The target was the ribosomal silencing factor RsfS.

Target sequence: MEVVEIAKIAQQALEDKMGEDIKVLDLKGISNIADYFVIASGNNVNHLRAMADEVEQKLFKVGVKLHHSEGYSVATWILLDFGNILVHLFNKEQREFYSLDHLWGDAKNV

Starting nanobody, numbered sequentially along the chain rather than by an antibody scheme: QVQLQESGGGLVQAGGSLRLSCAASGSVSILDYMGWYRQAPGKQREFVAISFDGFTNYAGSVKGRFTISRDNAKNTVYLQMNSLEPEDTAVYYCNVFTPRGEYWGQGTQVTVSA

In silico complex, binder last:
């Protein structure tokens, strides 16, 4: 399974949980940390946790295991590390305040 | 558990330059958001520049004049401010945003005289 297809499964999981402003960013040739970022916003702690759970569950079903996660309990920024893919789930207000959408200007949205 | 200390502020004449530094203590990774914000008297705090995983972005009003950089070995972020204008007068704050929390420095005053 190609890494971009894994990122699209994560995107679909976020859509299924009503994630907002979902972006899949191609970082190949730009960053050494991951091939793709998958980014979404949630409305509150419970929404962000539900989105994170769905992403992990759907990726596990296709043989992609979570390596590391951070921020699940505070849930203003949940990071899910799947190796070649990093999933960033942000509280909607914090995403706006930090202007995070403009940060990855060189990366292509796929 | 991140503590931030800004330095490098001061009084400078218009057209001059300053370099701000922000040293972070505690655990800060390359994926953490590190940035600069500023607040002029009677105004809301506003975005200046951000660095995240080698990506950078700038407020339109400072683009081309200010440069953010990081030294990950020293856990330090810098703001090089060139071609300063009186409108750049503000308290400048260092910020770190992580999944664990948000951290702010105490601020350093930059005053640009005509």
């Amino acid at each position: 399974m190609e890494v971009v297809e894994i990122a699209k499964i994560a995107q679909q999981a976020l859509e299924d949980k009503m994630g907002e402003d979902i972006k899949v960013l191609d970082l190949k040739g730009i960053s050494n940390i991951a091939d793709y970022f998958v980014i979404a916003s949630g409305n509150n702690v419970n929404h962000l946790r539900a989105m994170a759970d769905e992403v992990e569950q759907k990726l596990f079903k296709v043989g992609v295991k979570l390596h590391h996660s951070e921020g699940y309990s505070v849930a203003t920024w949940i990071l899910l590390d799947f190796g070649n893919i990093l999933v960033h789930l942000f509280n909607k207000e914090q995403r706006e305040f930090y202007s995070l959408d403009h940060l990855w200007g060189d990366a292509k949205n796929v | 558990q991140v503590q931030l200390q800004e330095s490098g502020g001061g009084l400078v004449q218009a057209g001059g330059s300053l370099r701000l530094s922000c040293a972070a203590s505690g655990s800060v990774s390359i994926l953490d958001y590190m940035g600069w914000y500023r607040q002029a008297p009677g105004k809301q705090r506003e975005f200046v520049a951000i660095s995240f995983d080698g990506f950078t972005n700038y407020a339109g009003s400072v683009k081309g004049r200010f440069t953010i950089s990081r030294d990950n070995a020293k856990n330090t972020v810098y703001l090089q401010m060139n071609s300063l204008e009186p409108e750049d007068t503000a308290v400048y704050y260092c910020n770190v945003f992580t999944p664990r929390g948000e951290y702010w420095g105490q601020g350093t005053q930059v005053t640009v005289s005509a």

All structures and effects on binding described here are estimates from a predictive model, and none was measured.

The first design, Y33W + F55W + T56L + P99L, came out far behind the starting nanobody in the prediction. Originally, binder Y33 lay against target Y98 and L100, F55 against target I30, L103 and W104, and P99 against target E70 and W77, while T56 had no consistent partner. The variant could not be placed reliably on the target, so no new contacts could be interpreted, and the starting nanobody remained the incumbent.

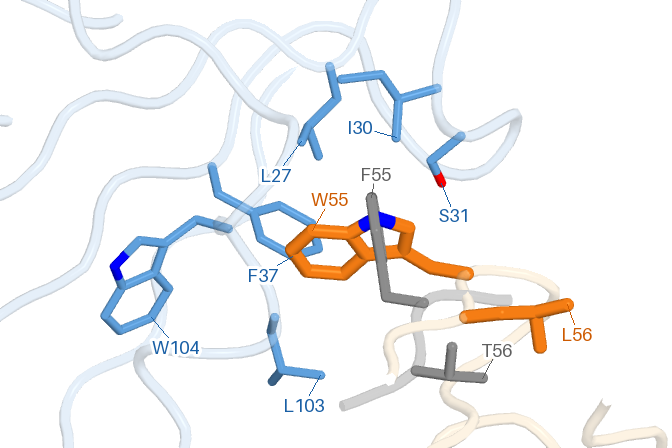
F55W and T56L near target I30, L103 and W104, with old side chains in gray, new ones in orange and target residues in blue. These views use one predicted model apiece and draw its polar contacts as dashes; only those that persist from model to model count as bonds in the text.

Y33G + F55N + T56V + E102L was expected to be a much weaker binder. Glycine left position 33 without a steady contact, N55 no longer reached target I30, and V56 only grazed target L103. L102 still rested on target Y98 but could not make the glutamate's hydrogen bonds to Q94 and Y98. Both nonpolar and polar contacts were thus lost, in a combination that could not be apportioned.

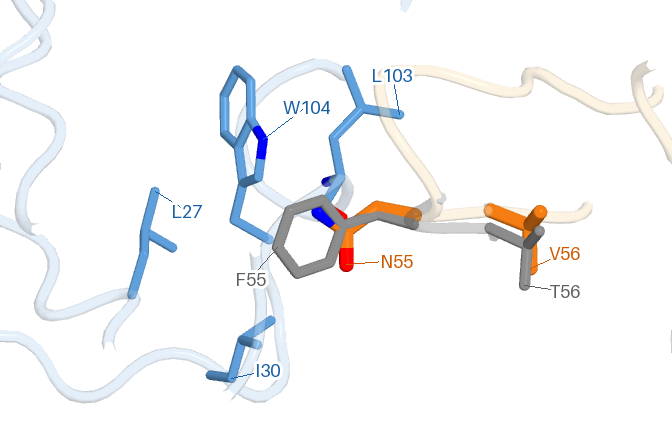
F55N and T56V near target L27, I30, L103 and W104.

The calculation strongly disfavored P99L on its own. The CDR3 proline had sat against target E70 and W77, whereas leucine gave no dependable complex. Proline restricts the backbone and may have held the loop in a suitable shape. This substitution could by itself have accounted for the first design's result.

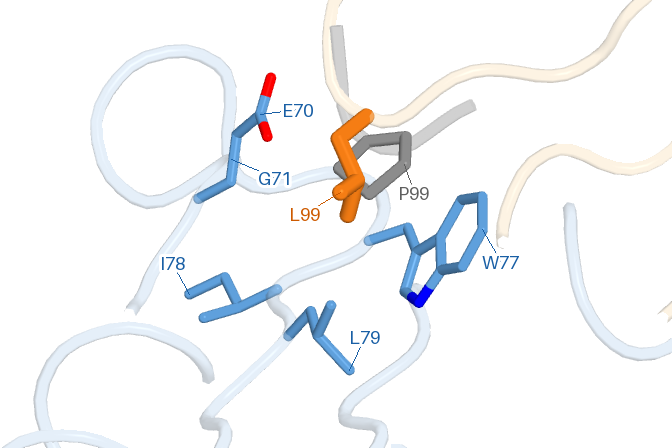
P99L beside target E70, G71 and W77.

D32S came out far ahead in the prediction and became the incumbent. The CDR1 aspartate had no stable partner, and serine only brushed target W77. The larger change was next door, where binder Y33 left target Y98 and gained W77, F90 and L103, although binder I50 lost target L103. Removing a charge beside this hydrophobic surface plausibly let the neighboring ring settle into it.

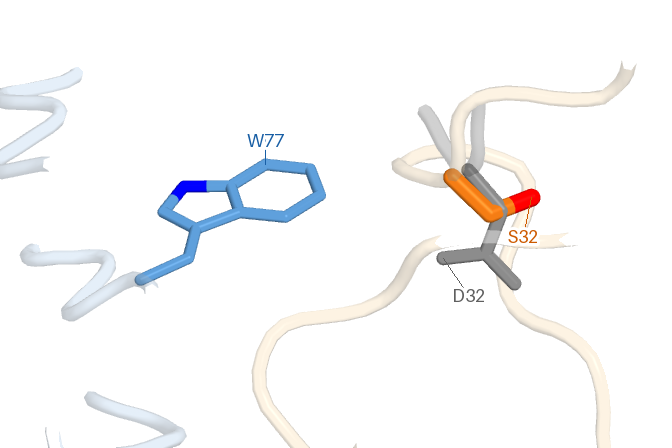
D32S beside target W77.

Y33F + D53Y + F55L + R100E was favored by the calculation, and all four substitutions were carried forward. F33 kept the tyrosine's partners, target W77, F90, L100, L103 and W104. In CDR2, Y53 stayed against target I33 and replaced the aspartate's hydrogen bond to S31 with one to N32, while the smaller L55 retained only target W104. E100 gave up the arginine's salt bridge to target E70 and bonded to the backbone of G71. The salt bridge therefore appeared dispensable, though this comparison could not credit any one substitution.

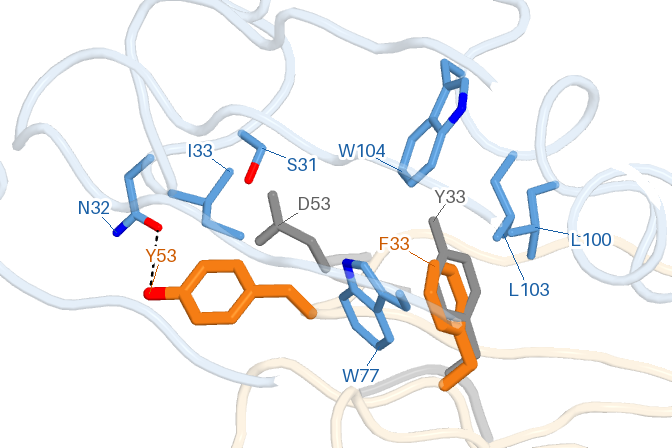
Y33F and D53Y among target S31, N32, I33, W77, L100, L103 and W104.

A much weaker binder was expected from L31W + F52Y + T56F + P99W. In the incumbent, L31 touched target I33 and L79, and F52 touched target I33, F37, W77 and W104. With all four side chains enlarged, no trustworthy arrangement emerged. Crowding was one possible cause, and the renewed loss of binder P99 another.

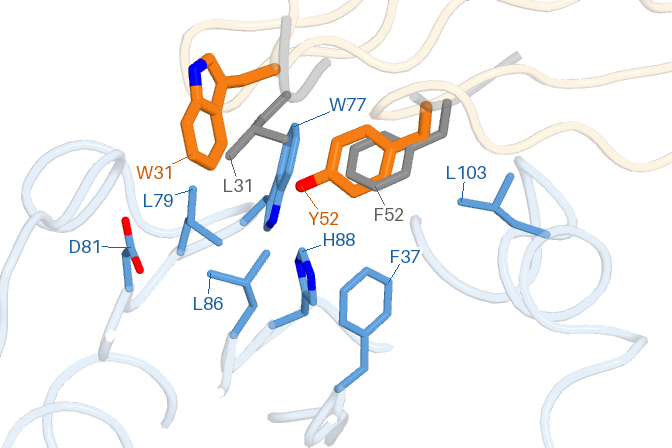
F52Y and L31W near target F37, W77, L79, L86 and H88.

F52T fell far behind the incumbent in the prediction. Threonine reached only target L103, abandoning the phenylalanine's partners I33, F37, W77 and W104, and binder L55 also lost target W104. A short, polar side chain apparently could not fill this largely aromatic site.

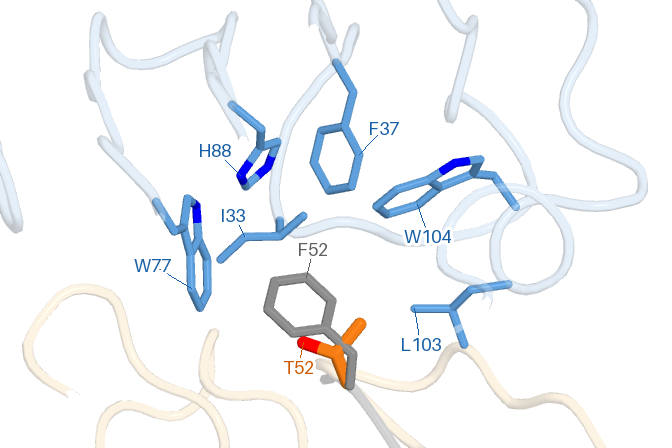
F52T among target I33, F37, W77, L103 and W104.

The reversion F33Y was disfavored by the calculation. Tyrosine retained target W77, F90, L100 and L103 but lost W104. Since it had reached that tryptophan in an earlier design, the likelier explanation was the cost of placing a hydroxyl in nonpolar surroundings. The result isolated phenylalanine as the preferred of the two rings.

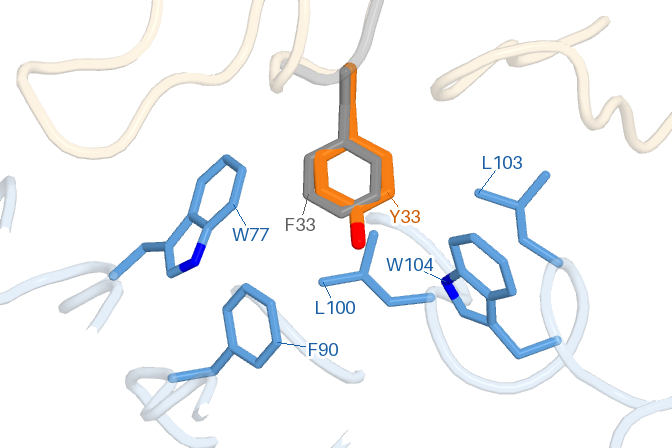
F33Y among target W77, F90, L100, L103 and W104.

V28S was expected to be a stronger binder and took over as the incumbent. Valine had made no lasting contact, and serine merely skimmed target E70, but the adjacent CDR1 residues became engaged. Binder S29 and the backbone of binder I30 formed hydrogen bonds to target E70, and the I30 side chain met target H68. Some CDR2 contacts lapsed, including the bond from Y53 to target N32. The benefit was probably indirect, with a small polar residue letting the loop approach the target's strand.

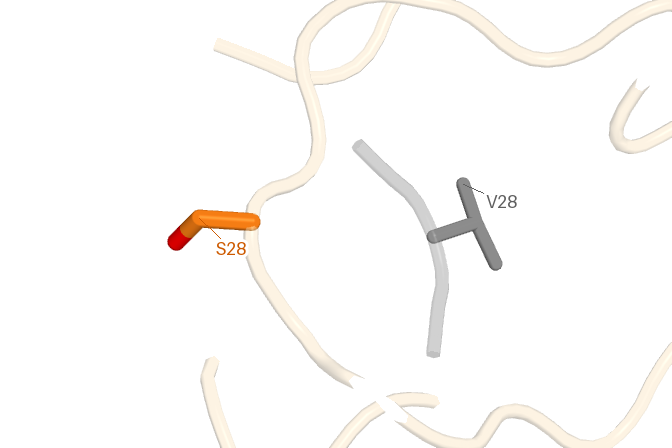
V28S with the old binder overlaid on the new pose, where no target residue is close enough to be drawn.

The prediction put F33W far behind. Tryptophan kept target W77, L100, L103 and W104 but no longer touched F90. Together with the tyrosine result, this suggested a site suited to a plain phenyl ring, with little tolerance for added bulk or polarity.

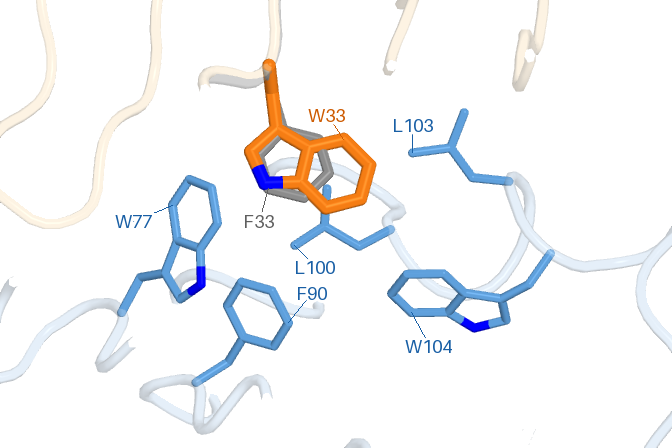
F33W among target W77, F90, L100, L103 and W104.

S29A + F52L + G54W + E102R was heavily disfavored by the calculation. Alanine removed the hydrogen bond from position 29 to target E70, and L52 exchanged target I33, F37, W77 and H88 for W104 alone. R102 kept a hydrogen bond to target Q94 but lost the one to Y98. W54 spread across target L27, I30, S31 and I33, which evidently did not compensate for the rest.

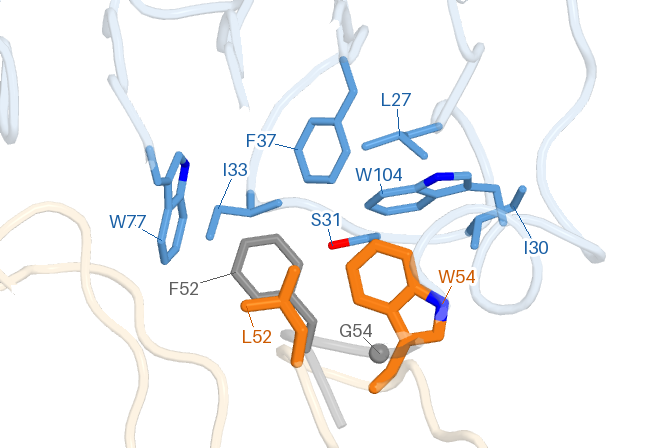
F52L and G54W near target L27, I30, S31, I33, F37, W77 and W104.

S29E + G54K + N95Q + F97Y also came out far behind in the prediction. E29 lost the serine's bond to target E70, as might be expected between like charges, and K54 found no partner. Q95 still bonded to target Y98 but no longer rested against it. Y97 preserved the phenylalanine's contacts and added hydrogen bonds to target T76, so new polar contacts were not enough to rescue the combination.

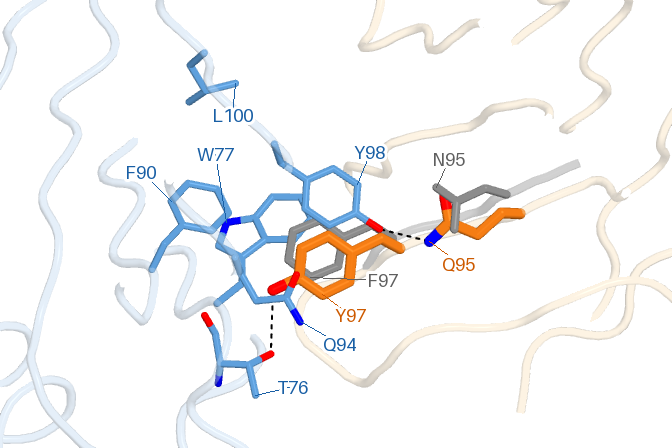
F97Y and N95Q near target T76, W77, F90, Q94 and Y98.

S32P + F52W + L55F + F97S was expected to bind much more weakly. P32 met target W77, and the larger rings at 52 and 55 extended to target I39 and A107, respectively. However, S97 lost target W77, F90 and Q94, keeping only Y98. The nanobody shifted, and binder I30 parted from target H68, E70 and L79. The broader CDR2 contact may have come at the expense of CDR1.

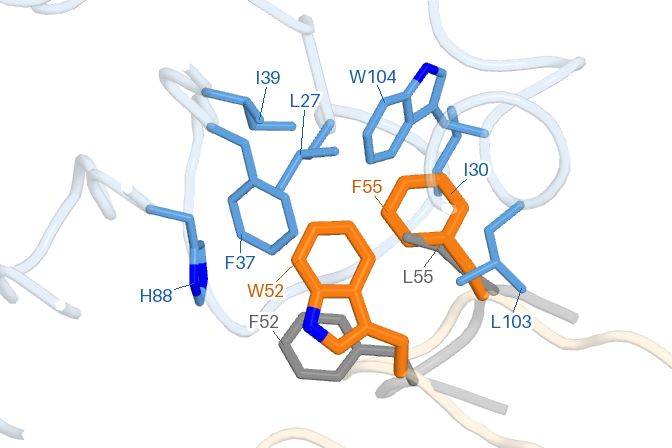
L55F and F52W near target L27, I30, F37, I39, H88, L103 and W104.

Taken alone, F52Y was disfavored by the calculation. Tyrosine stayed against target F37, W77 and H88 and gained a hydrogen bond to H88, but lost I33, while binder L31 lost target W77. The new bond presumably did not repay the burial of a hydroxyl and the disturbed packing.

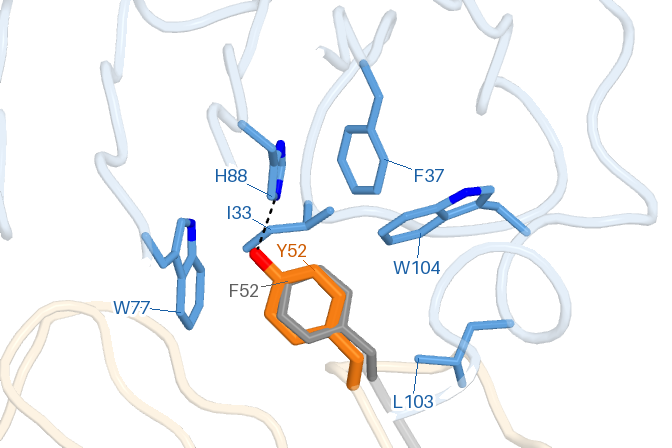
F52Y among target I33, F37, W77 and H88.

F52K was expected to be a far weaker binder. Where phenylalanine had fitted among target I33, F37, W77 and H88, lysine yielded no credible bound arrangement. A flexible, charged side chain seemed ill suited to this site, consistent with the preference for a nonpolar ring.

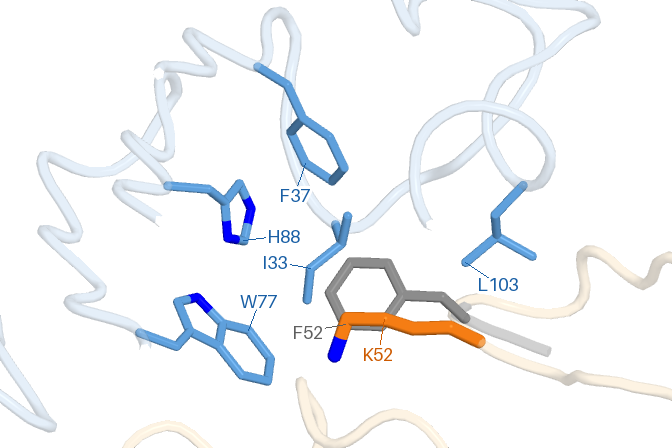
F52K near target I33, F37, W77, H88 and L103.

L31Y + G54H + N57F + F97N finished far behind in the prediction. Y31, H54 and N97 formed hydrogen bonds to target D81, S31 and Q94, respectively, and F57 kept the asparagine's partners, target H102 and L103. Yet position 31 lost target W77, and position 97 lost both W77 and F90. Trading hydrophobic packing for polar contacts was a plausible cause, although no substitution was isolated.

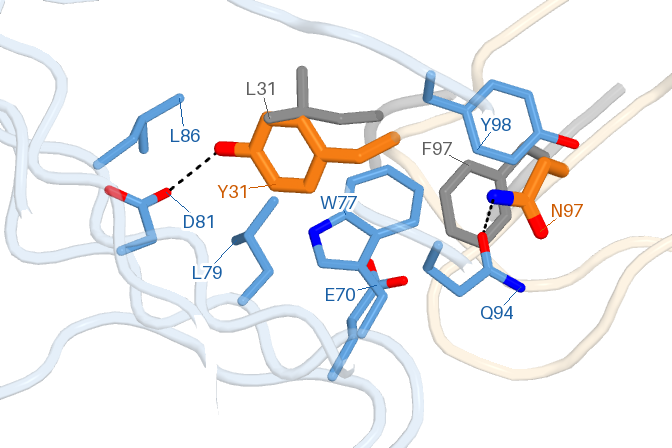
L31Y and F97N near target W77, L79, D81, L86, Q94 and Y98.

The calculation strongly disfavored F33Y + Y53D + L55F + N57Y, which restored three starting residues. Y33 kept the phenylalanine's contacts, D53 bonded to target S31, and Y57 added a hydrogen bond to target H102. F55 lacked the leucine's contact with target L27, and binder F52 lost target I33 and H88. The tyrosine at 33 had already been unfavorable alone, but these modest changes did not clearly explain the size of the decline.

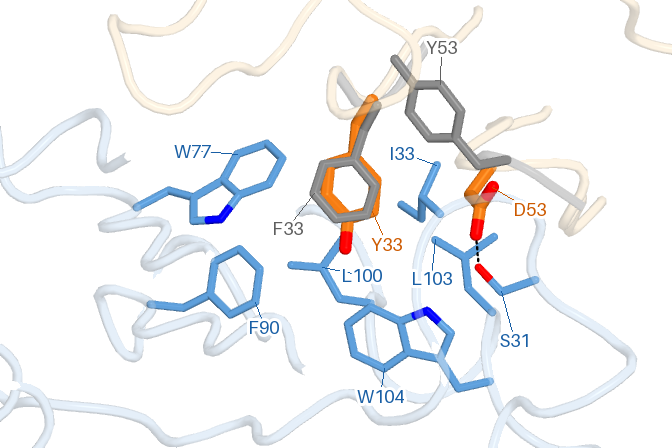
F33Y and Y53D near target S31, I33, W77, F90, L100, L103 and W104.

The best design overall carried V28S + D32S + Y33F + D53Y + F55L + R100E. It had a confidently modelled interface and was expected to be a much stronger binder than the starting nanobody.

Final sequence: QVQLQESGGGLVQAGGSLRLSCAASGSSSILSFMGWYRQAPGKQREFVAISFYGLTNYAGSVKGRFTISRDNAKNTVYLQMNSLEPEDTAVYYCNVFTPEGEYWGQGTQVTVSA

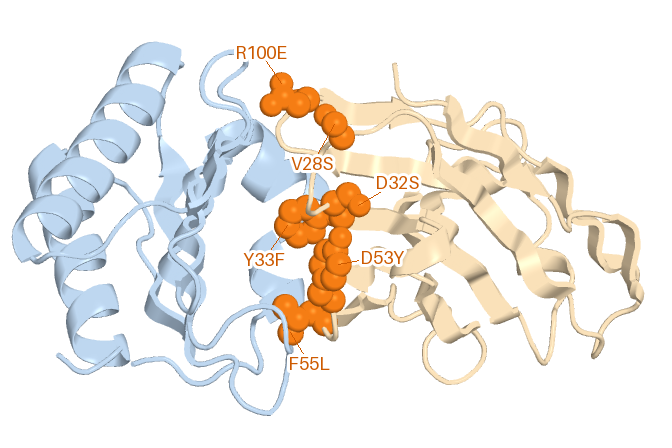
The final complex, with the target in pale blue, the binder in pale orange and side chains that differ from the start as orange spheres.

The predictions favored a binder that covered the hydrophobic surface around target W77 with closely fitting rings. Phenylalanine was preferred at binder position 33, against target W77, F90, L100, L103 and W104, and at 52, against target I33, F37, W77 and H88. In CDR3, proline was preferred to leucine at 99, and the phenylalanine at 97 bridged target W77, F90 and Y98, although it was never varied alone. Serines at binder positions 28 and 32 appeared to help their neighbors engage, including S29 and the I30 backbone at target E70.

With less direct support, the favored interface also placed binder L31 and L55 on nonpolar target residues and used binder N95 and E102 to hydrogen bond to target Y98. Binder E100 lay near the like charge of target E70, and its individual value remained unknown. The calculations argued against added bulk or a hydroxyl at 33, against small, polar or charged residues at 52, and against gaining hydrogen bonds at the cost of the central hydrophobic packing.